Scientist: A lone histidine, set between a valine and a proline on a strand, marks this site on a bacterial flavin reductase. The binder is a nanobody, numbered sequentially rather than by an antibody scheme.

The target is: MQADPGGPGKAAFKQAVGRFASGVTIITTALQDEMHGITASAFTSLSLDPLQVLVCIRNDSRLTEMIATSGHFAVNILSSEQQDLSNEYARPGRPPARVNSPGLPFRPGVTGAPVLEDALAYVECGLAAVHPGGDHTIFVGDVRAAGHNGERSPLVYWCGSYCQVPAAS

The starting design is: EVQLVESGGGLVQPGGSLRLSCAASGYTGLFVNMGWYRQAPGKGREFVAAIGVFGSTEYADSVKGRFTISRDNSKNTVYLQMNSLRAEDTAVYYCAALETPQSGLAYWGQGTQVTVSS

This is the structural model for those sequences.
């Protein structure tokens, strides 16, 4: 094995971290009469006391400024049936939508953050802290509400592709 | 503890310029908003300018075009460049910083005097 003098290249890094299978989320917020959401895999639970999560969102996303301004966000964890929605919210340059637009699959949660009606699970957060993370921003959320549709299978991302999780026996 | 320390105030002639600085310490995150307020003798504190963590700005109408707010997130510092100063800009200028809208925790500096007179 040879070591790169300046560390791994981006491709080698992506291949390594892609081996860590993850769920897929859509992170959402609302500001005034608009909502925005972005597909993201950079989500983790953080703390049980207080209940906290974090998400990492690209600095150049409109969503990043909207969360900092609104002070809330939701994490919508996708089911295996929601791959098309994941692809839609991953598309670059997509503008915010008007709240209550026809066909919008989100409804305001208890925080005002848009919650995906048929998600596998969701977590609604008030914004607890903001930290720099290179070309991303880390948003820490204090959990205000959570729910799930426990009979559904997760949408999984592994090695750059969506995958199926076998049903438990 | 969080502390905000202003500097750069002073006496200046009308038409002159000053640059205020406010350095924050004791906070490891980024403030979602930082800004400047001012209070003239016998008056209430009034908004001057604010800057969001990602660079969006807002100014009071009375200072638009003359004042420029900026921030350096690596130093947790906010600046106010004040040009074309007028006697009516005379006030104590206070730095303010907001952790998040959810916490509602706002911090204030002790203030720095700006005096505009001949």

Colleague: The site spans strands and a neighbouring helix. Every structure and change in binding here is computed, and none is confirmed by measurement.

Scientist: In the binder's CDR3 loop, T100 and Q102 hydrogen-bond to the backbone of target L127, and Q102 also bonds to target D142. Do T100→V and Q102→L weaken or strengthen the grip?

Colleague: They weaken the predicted grip. The variant has no reliable pose, but these nonpolar replacements probably sacrifice side-chain hydrogen bonds.

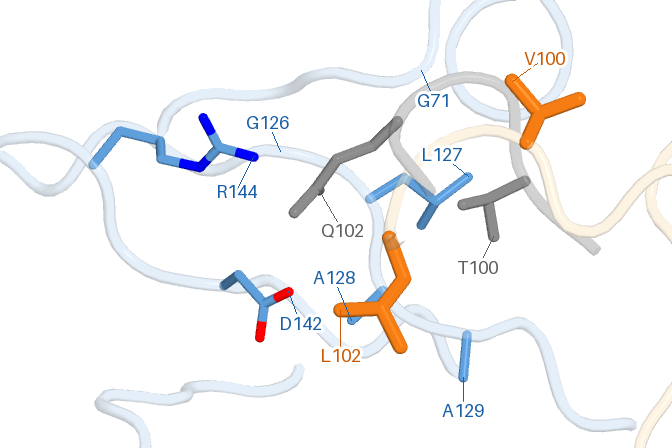
T100→V and Q102→L laid onto the earlier pose near target L127 and D142, with old side chains gray, new ones orange and target residues blue. Each close-up shows one of several predicted models, with close polar atoms joined by dashes; the text follows the consensus of the predictions, so the two can differ.

Scientist: In CDR1, L30 pairs backbone to backbone with target V130 and rests against V130 and P132. CDR3's E99 has no steady contact. Do L30→M and E99→K weaken the interaction?

Colleague: No, the modelled interaction tightens greatly, and both carry forward. M30 keeps those contacts and adds target H131, though binder T100 loses its hydrogen bond. K99 finds no steady partner, so its reversed charge may act indirectly. This pair alone cannot assign the credit.

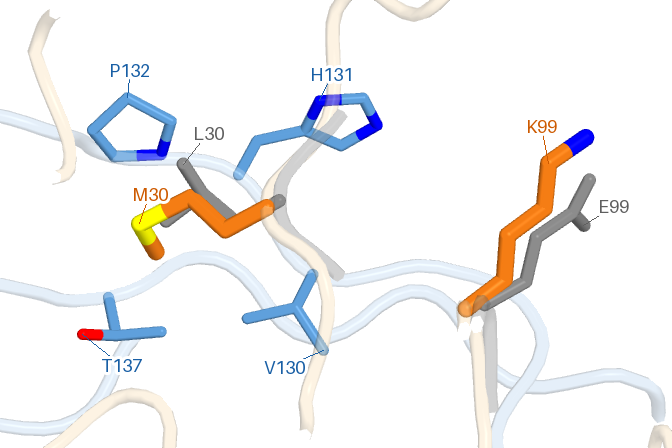
L30→M and E99→K, with target V130, H131 and P132.

Scientist: Binder Q102 now touches target L127 and bonds to its backbone. What does Q102→Y do to affinity?

Colleague: It raises predicted affinity, giving the best design so far. Y102 lies against target G126, L127, D142 and R144 and hydrogen-bonds to D142, while binder T100 regains its bond. A broad ring with a polar tip seems to suit this partly charged strand surface.

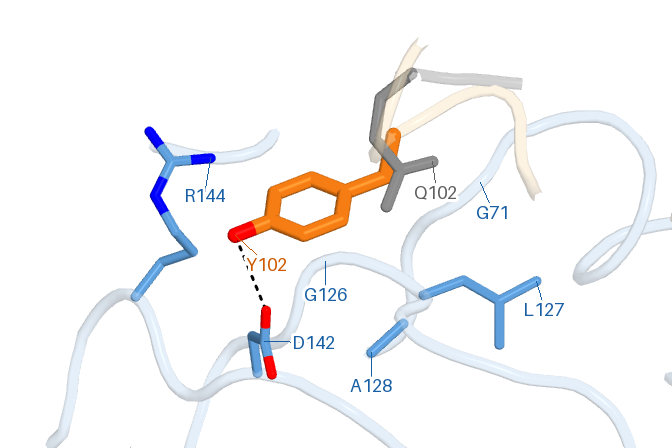
Q102→Y beside target G126, L127, D142 and R144.

Scientist: Does replacing that ring on the strands, through Y102→R, give the target a stronger partner?

Colleague: No, a much weaker one is predicted. R102 shifts to target G71 and H72 and bonds to the backbone of S70. It forms no salt bridge with target D142, and the new contacts apparently cannot replace the ring's packing.

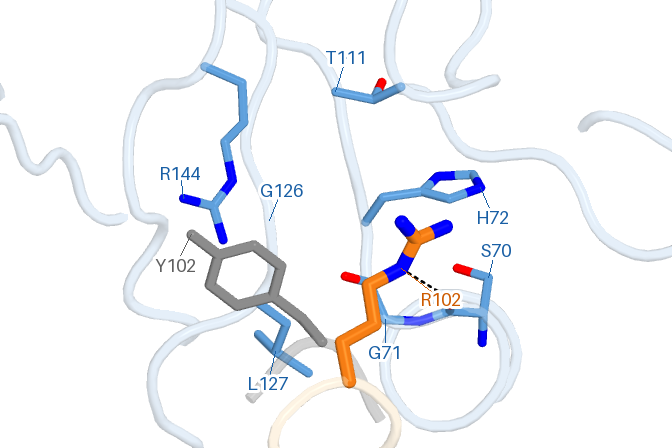
Y102→R with target S70, G71 and H72.

Scientist: V53 in CDR2 grazes target A68, and binder K99 at most brushes target A128. What do V53→Y and K99→L do to affinity?

Colleague: They lower it sharply in the prediction. Y53 only skims target P132 and T137, L99 stays marginal, and binder M30 loses its packing against target V130 and H131. The bulky tyrosine may displace CDR1, or the lost charge may matter.

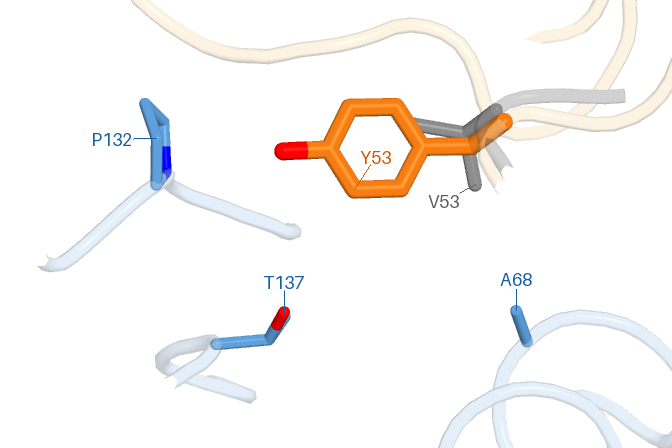
V53→Y near target A68, P132 and T137.

Scientist: In CDR1, T28 lightly touches target H131, and G29 brushes target V130 and H131. Gain, loss or no change from T28→V with G29→F?

Colleague: A large predicted loss. No dependable pose emerges, so I can only suspect that the loop needs glycine's small size or flexibility.

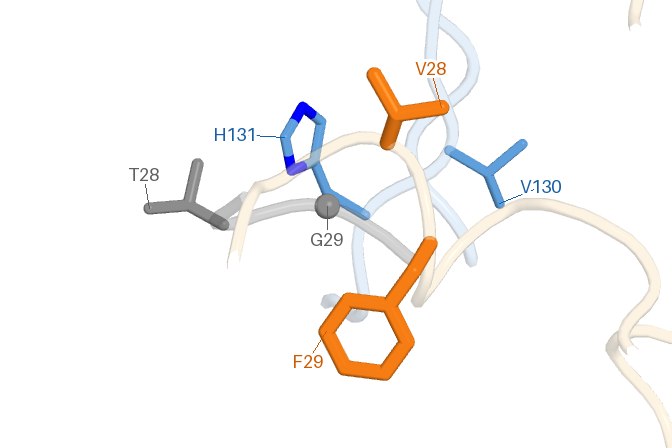
T28→V and G29→F overlaid on the earlier pose beside target V130 and H131.

Scientist: Binder M30 covers target V130 through P132, and Y102 bonds to target D142. Do the reversions M30→L and Y102→Q weaken or strengthen the grip?

Colleague: They weaken the computed grip. L30 keeps its backbone bond but loses target H131. Q102 bonds to the backbone of target L127 and touches G71, leaving D142 and R144 uncovered. Reduced packing is a plausible cause.

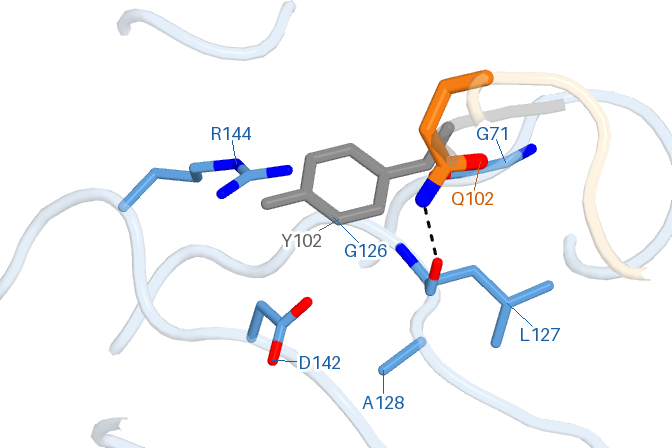
Y102→Q with target G71, L127, D142 and R144.

Scientist: CDR2's F54 sits against target T64, E65 and A68 on the helix, plus T137, while binder G29 skims target V130 and H131. Do G29→R and F54→Y weaken the interaction?

Colleague: Yes, the predicted interaction is far weaker, with no trustworthy pose. Arginine could crowd CDR1, or the added hydroxyl could fit poorly against the helix.

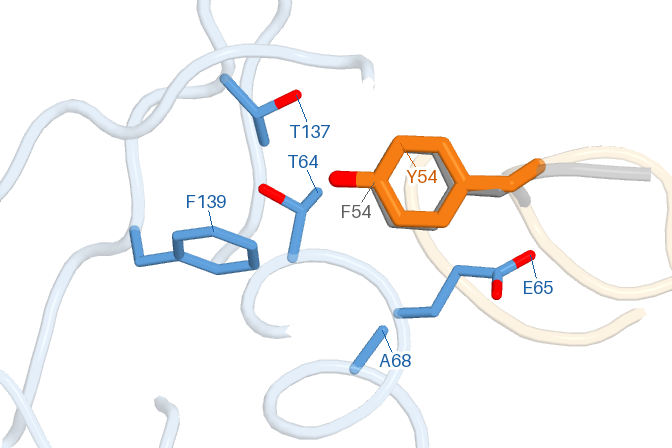
F54→Y placed on the earlier pose near target T64, E65, A68 and T137.

Scientist: Back to binder M30, beside target H131, and Y102, spanning target L127 and R144. What do M30→L and Y102→H do to affinity?

Colleague: They greatly reduce expected affinity. L30 gives up H131, and H102 moves to target G71 and bonds to the backbone of S70. Binder T100 loses its hydrogen bond too. The smaller ring may be unable to span tyrosine's patch.

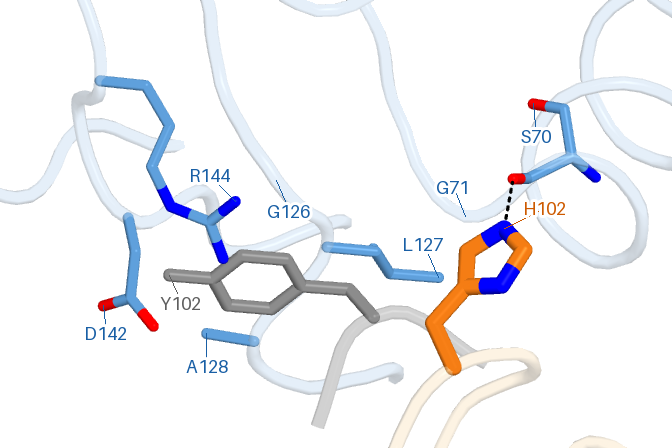
Y102→H with target S70, G71, L127 and D142.

Scientist: Binder G29 has only glancing contact with target V130 and H131, as CDR3's S103 does with target L127. Do G29→W and S103→F make a stronger partner?

Colleague: No, a far weaker one, as modelled. Its placement is uncertain, but large rings may not fit where such small residues sit.

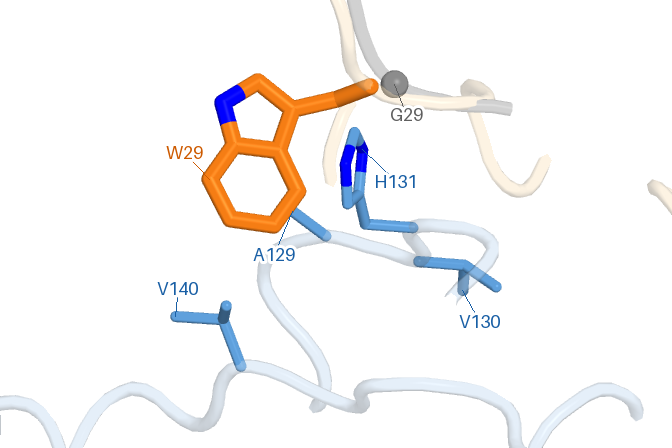
G29→W near target A129, V130 and H131.

Scientist: What does S103→H alone do to affinity, at that light contact with target L127?

Colleague: Nothing meaningful; predicted affinity holds steady, so serine stays. H103 hydrogen-bonds to the backbone of target A128, and binder P101 gains target S70. The new bond may only repay the cost of shedding water.

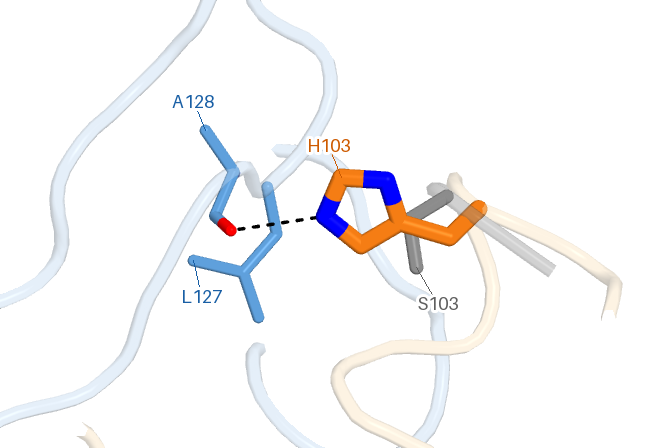
S103→H beside target L127 and A128.

Scientist: Binder S103 still grazes target L127, and A106, also in CDR3, has no lasting contact. Gain, loss or no change from S103→T with A106→L?

Colleague: A predicted gain, and this becomes the best design so far. T103 nestles against target A128, while L106 makes no steady contact. Threonine's methyl may suit that small nonpolar surface, or leucine may support the loop; neither mutation is isolated.

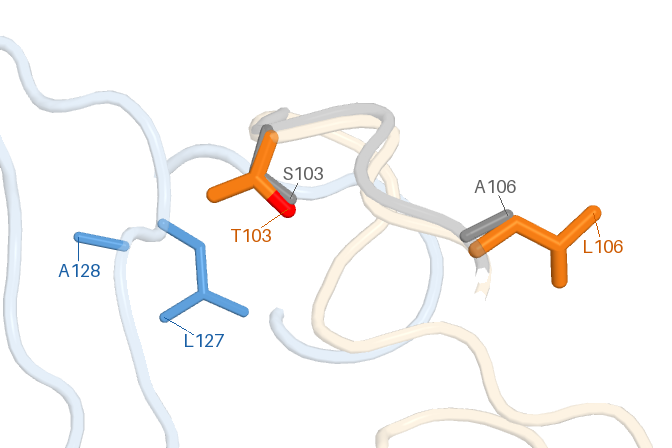
S103→T and A106→L, with target L127 and A128.

Scientist: Does G29→Y by itself, where the binder brushes target V130 and H131, weaken or strengthen the grip?

Colleague: It weakens the modelled grip severely. Y29 still only brushes those residues, so contacts don't explain it. Every variant replacing this glycine fares badly, which suggests that the loop's shape tolerates bulk poorly here.

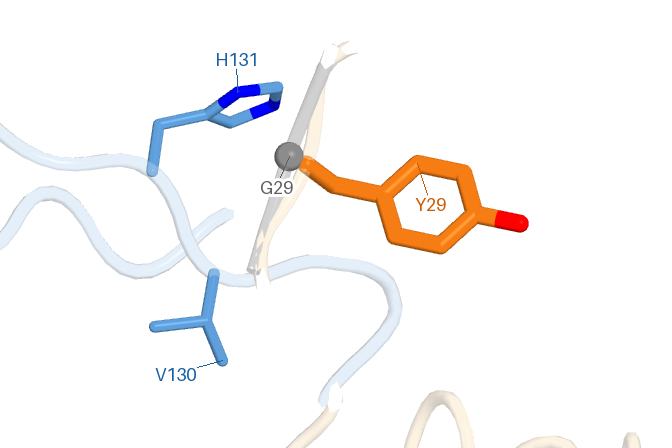
G29→Y beside target V130 and H131.

Scientist: CDR1's N33 has no stable contact, whereas binder F54 leans on the target's helix and T137. Do N33→H and F54→P weaken the interaction?

Colleague: Yes, they are predicted to weaken it. H33 finds no partner and P54 retains only target E65, although binder V53 picks up target A68. Losing the aromatic surface is a likely cost, but H33 could contribute.

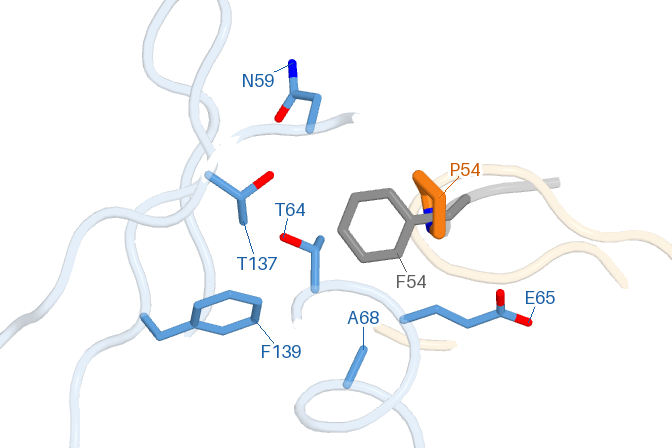
F54→P with target T64, E65, A68 and T137.

Scientist: With T103 and L106 in place, binder M30 still reaches target H131, and Y102 target D142. What do M30→L and Y102→Q do to affinity now?

Colleague: They reduce computed affinity, this time steeply. L30 loses H131, and Q102 touches target G126 and L127 without a hydrogen bond. The newer CDR3 mutations apparently cannot compensate.

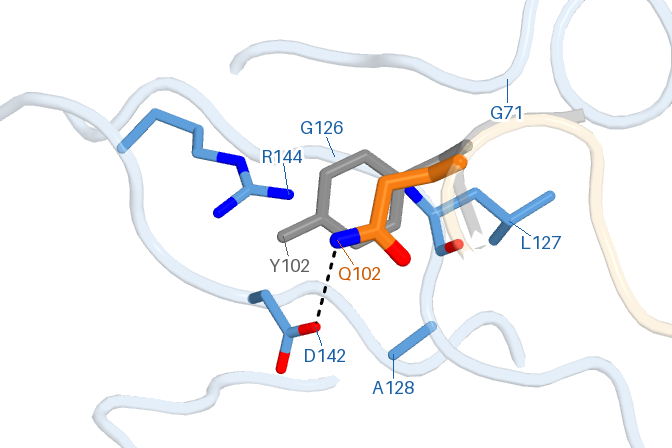
Y102→Q near target G126, L127 and D142.

Scientist: Binder Y102 covers target G126, L127, D142 and R144. Does Y102→G give a stronger partner than the best design so far?

Colleague: No, a much weaker one in the prediction. G102 holds no steady contact, and although binder T100 gains target A128, that seems a poor exchange for the whole side chain.

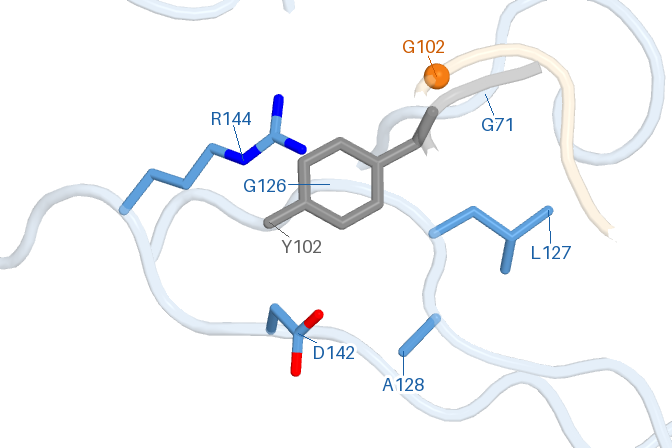
Y102→G with target G126, L127, D142 and R144.

Scientist: And what does Y102→V do to affinity, on that same patch?

Colleague: It lowers predicted affinity greatly. V102 touches target G71, G126 and L127 but misses D142 and R144. Nonpolar contact seems insufficient without tyrosine's reach and hydroxyl.

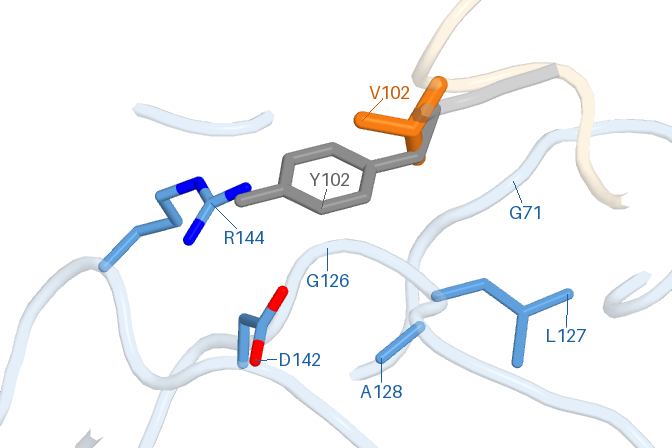
Y102→V beside target G71, G126 and L127.

Scientist: Binder M30 lies along target V130, H131 and P132. Gain, loss or no change from M30→L alone?

Colleague: Essentially no predicted change, so methionine stays. L30 loses H131 but keeps the other packing and the backbone bond. That suggests the paired losses involving M30→L come mainly from position 102, and the early gain may owe more to E99→K, which is never tested alone.

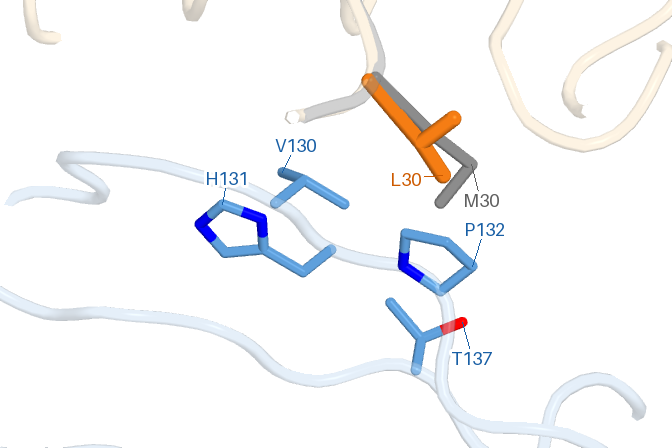
M30→L with target V130, H131 and P132.

Scientist: Which design is best overall?

Colleague: The one carrying L30→M, E99→K, Q102→Y, S103→T and A106→L. It is predicted to bind far better than the start, with a confidently modelled interface.

Its sequence is: EVQLVESGGGLVQPGGSLRLSCAASGYTGMFVNMGWYRQAPGKGREFVAAIGVFGSTEYADSVKGRFTISRDNSKNTVYLQMNSLRAEDTAVYYCAALKTPYTGLLYWGQGTQVTVSS

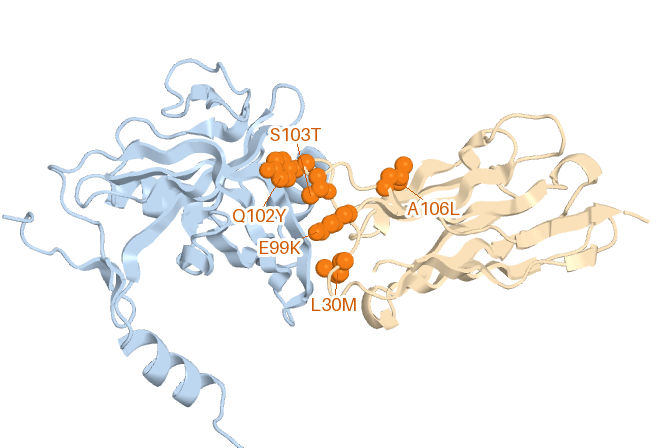
The whole final complex, with the target pale blue, the binder pale orange and side chains that differ from the start as orange spheres.

Scientist: So what does this target want from a binder?

Colleague: The predictions most clearly favor tyrosine at binder position 102, lying across the strands and bonding to target D142. Nearby, they favor keeping T100 for its bond to the backbone of target L127, and P101 against target G71. Binder position 30 takes methionine or leucine, its backbone paired with target V130, while the binder's nonpolar F54 and V32 cover the helix around target A68. K99 and the T103 and L106 pair are worth keeping, though their separate roles are unresolved.

The predictions argue against bulky replacements for G29 and against trading Y102 for a shorter side chain or arginine. Changes at F54 look risky too, although that evidence comes only from paired mutations.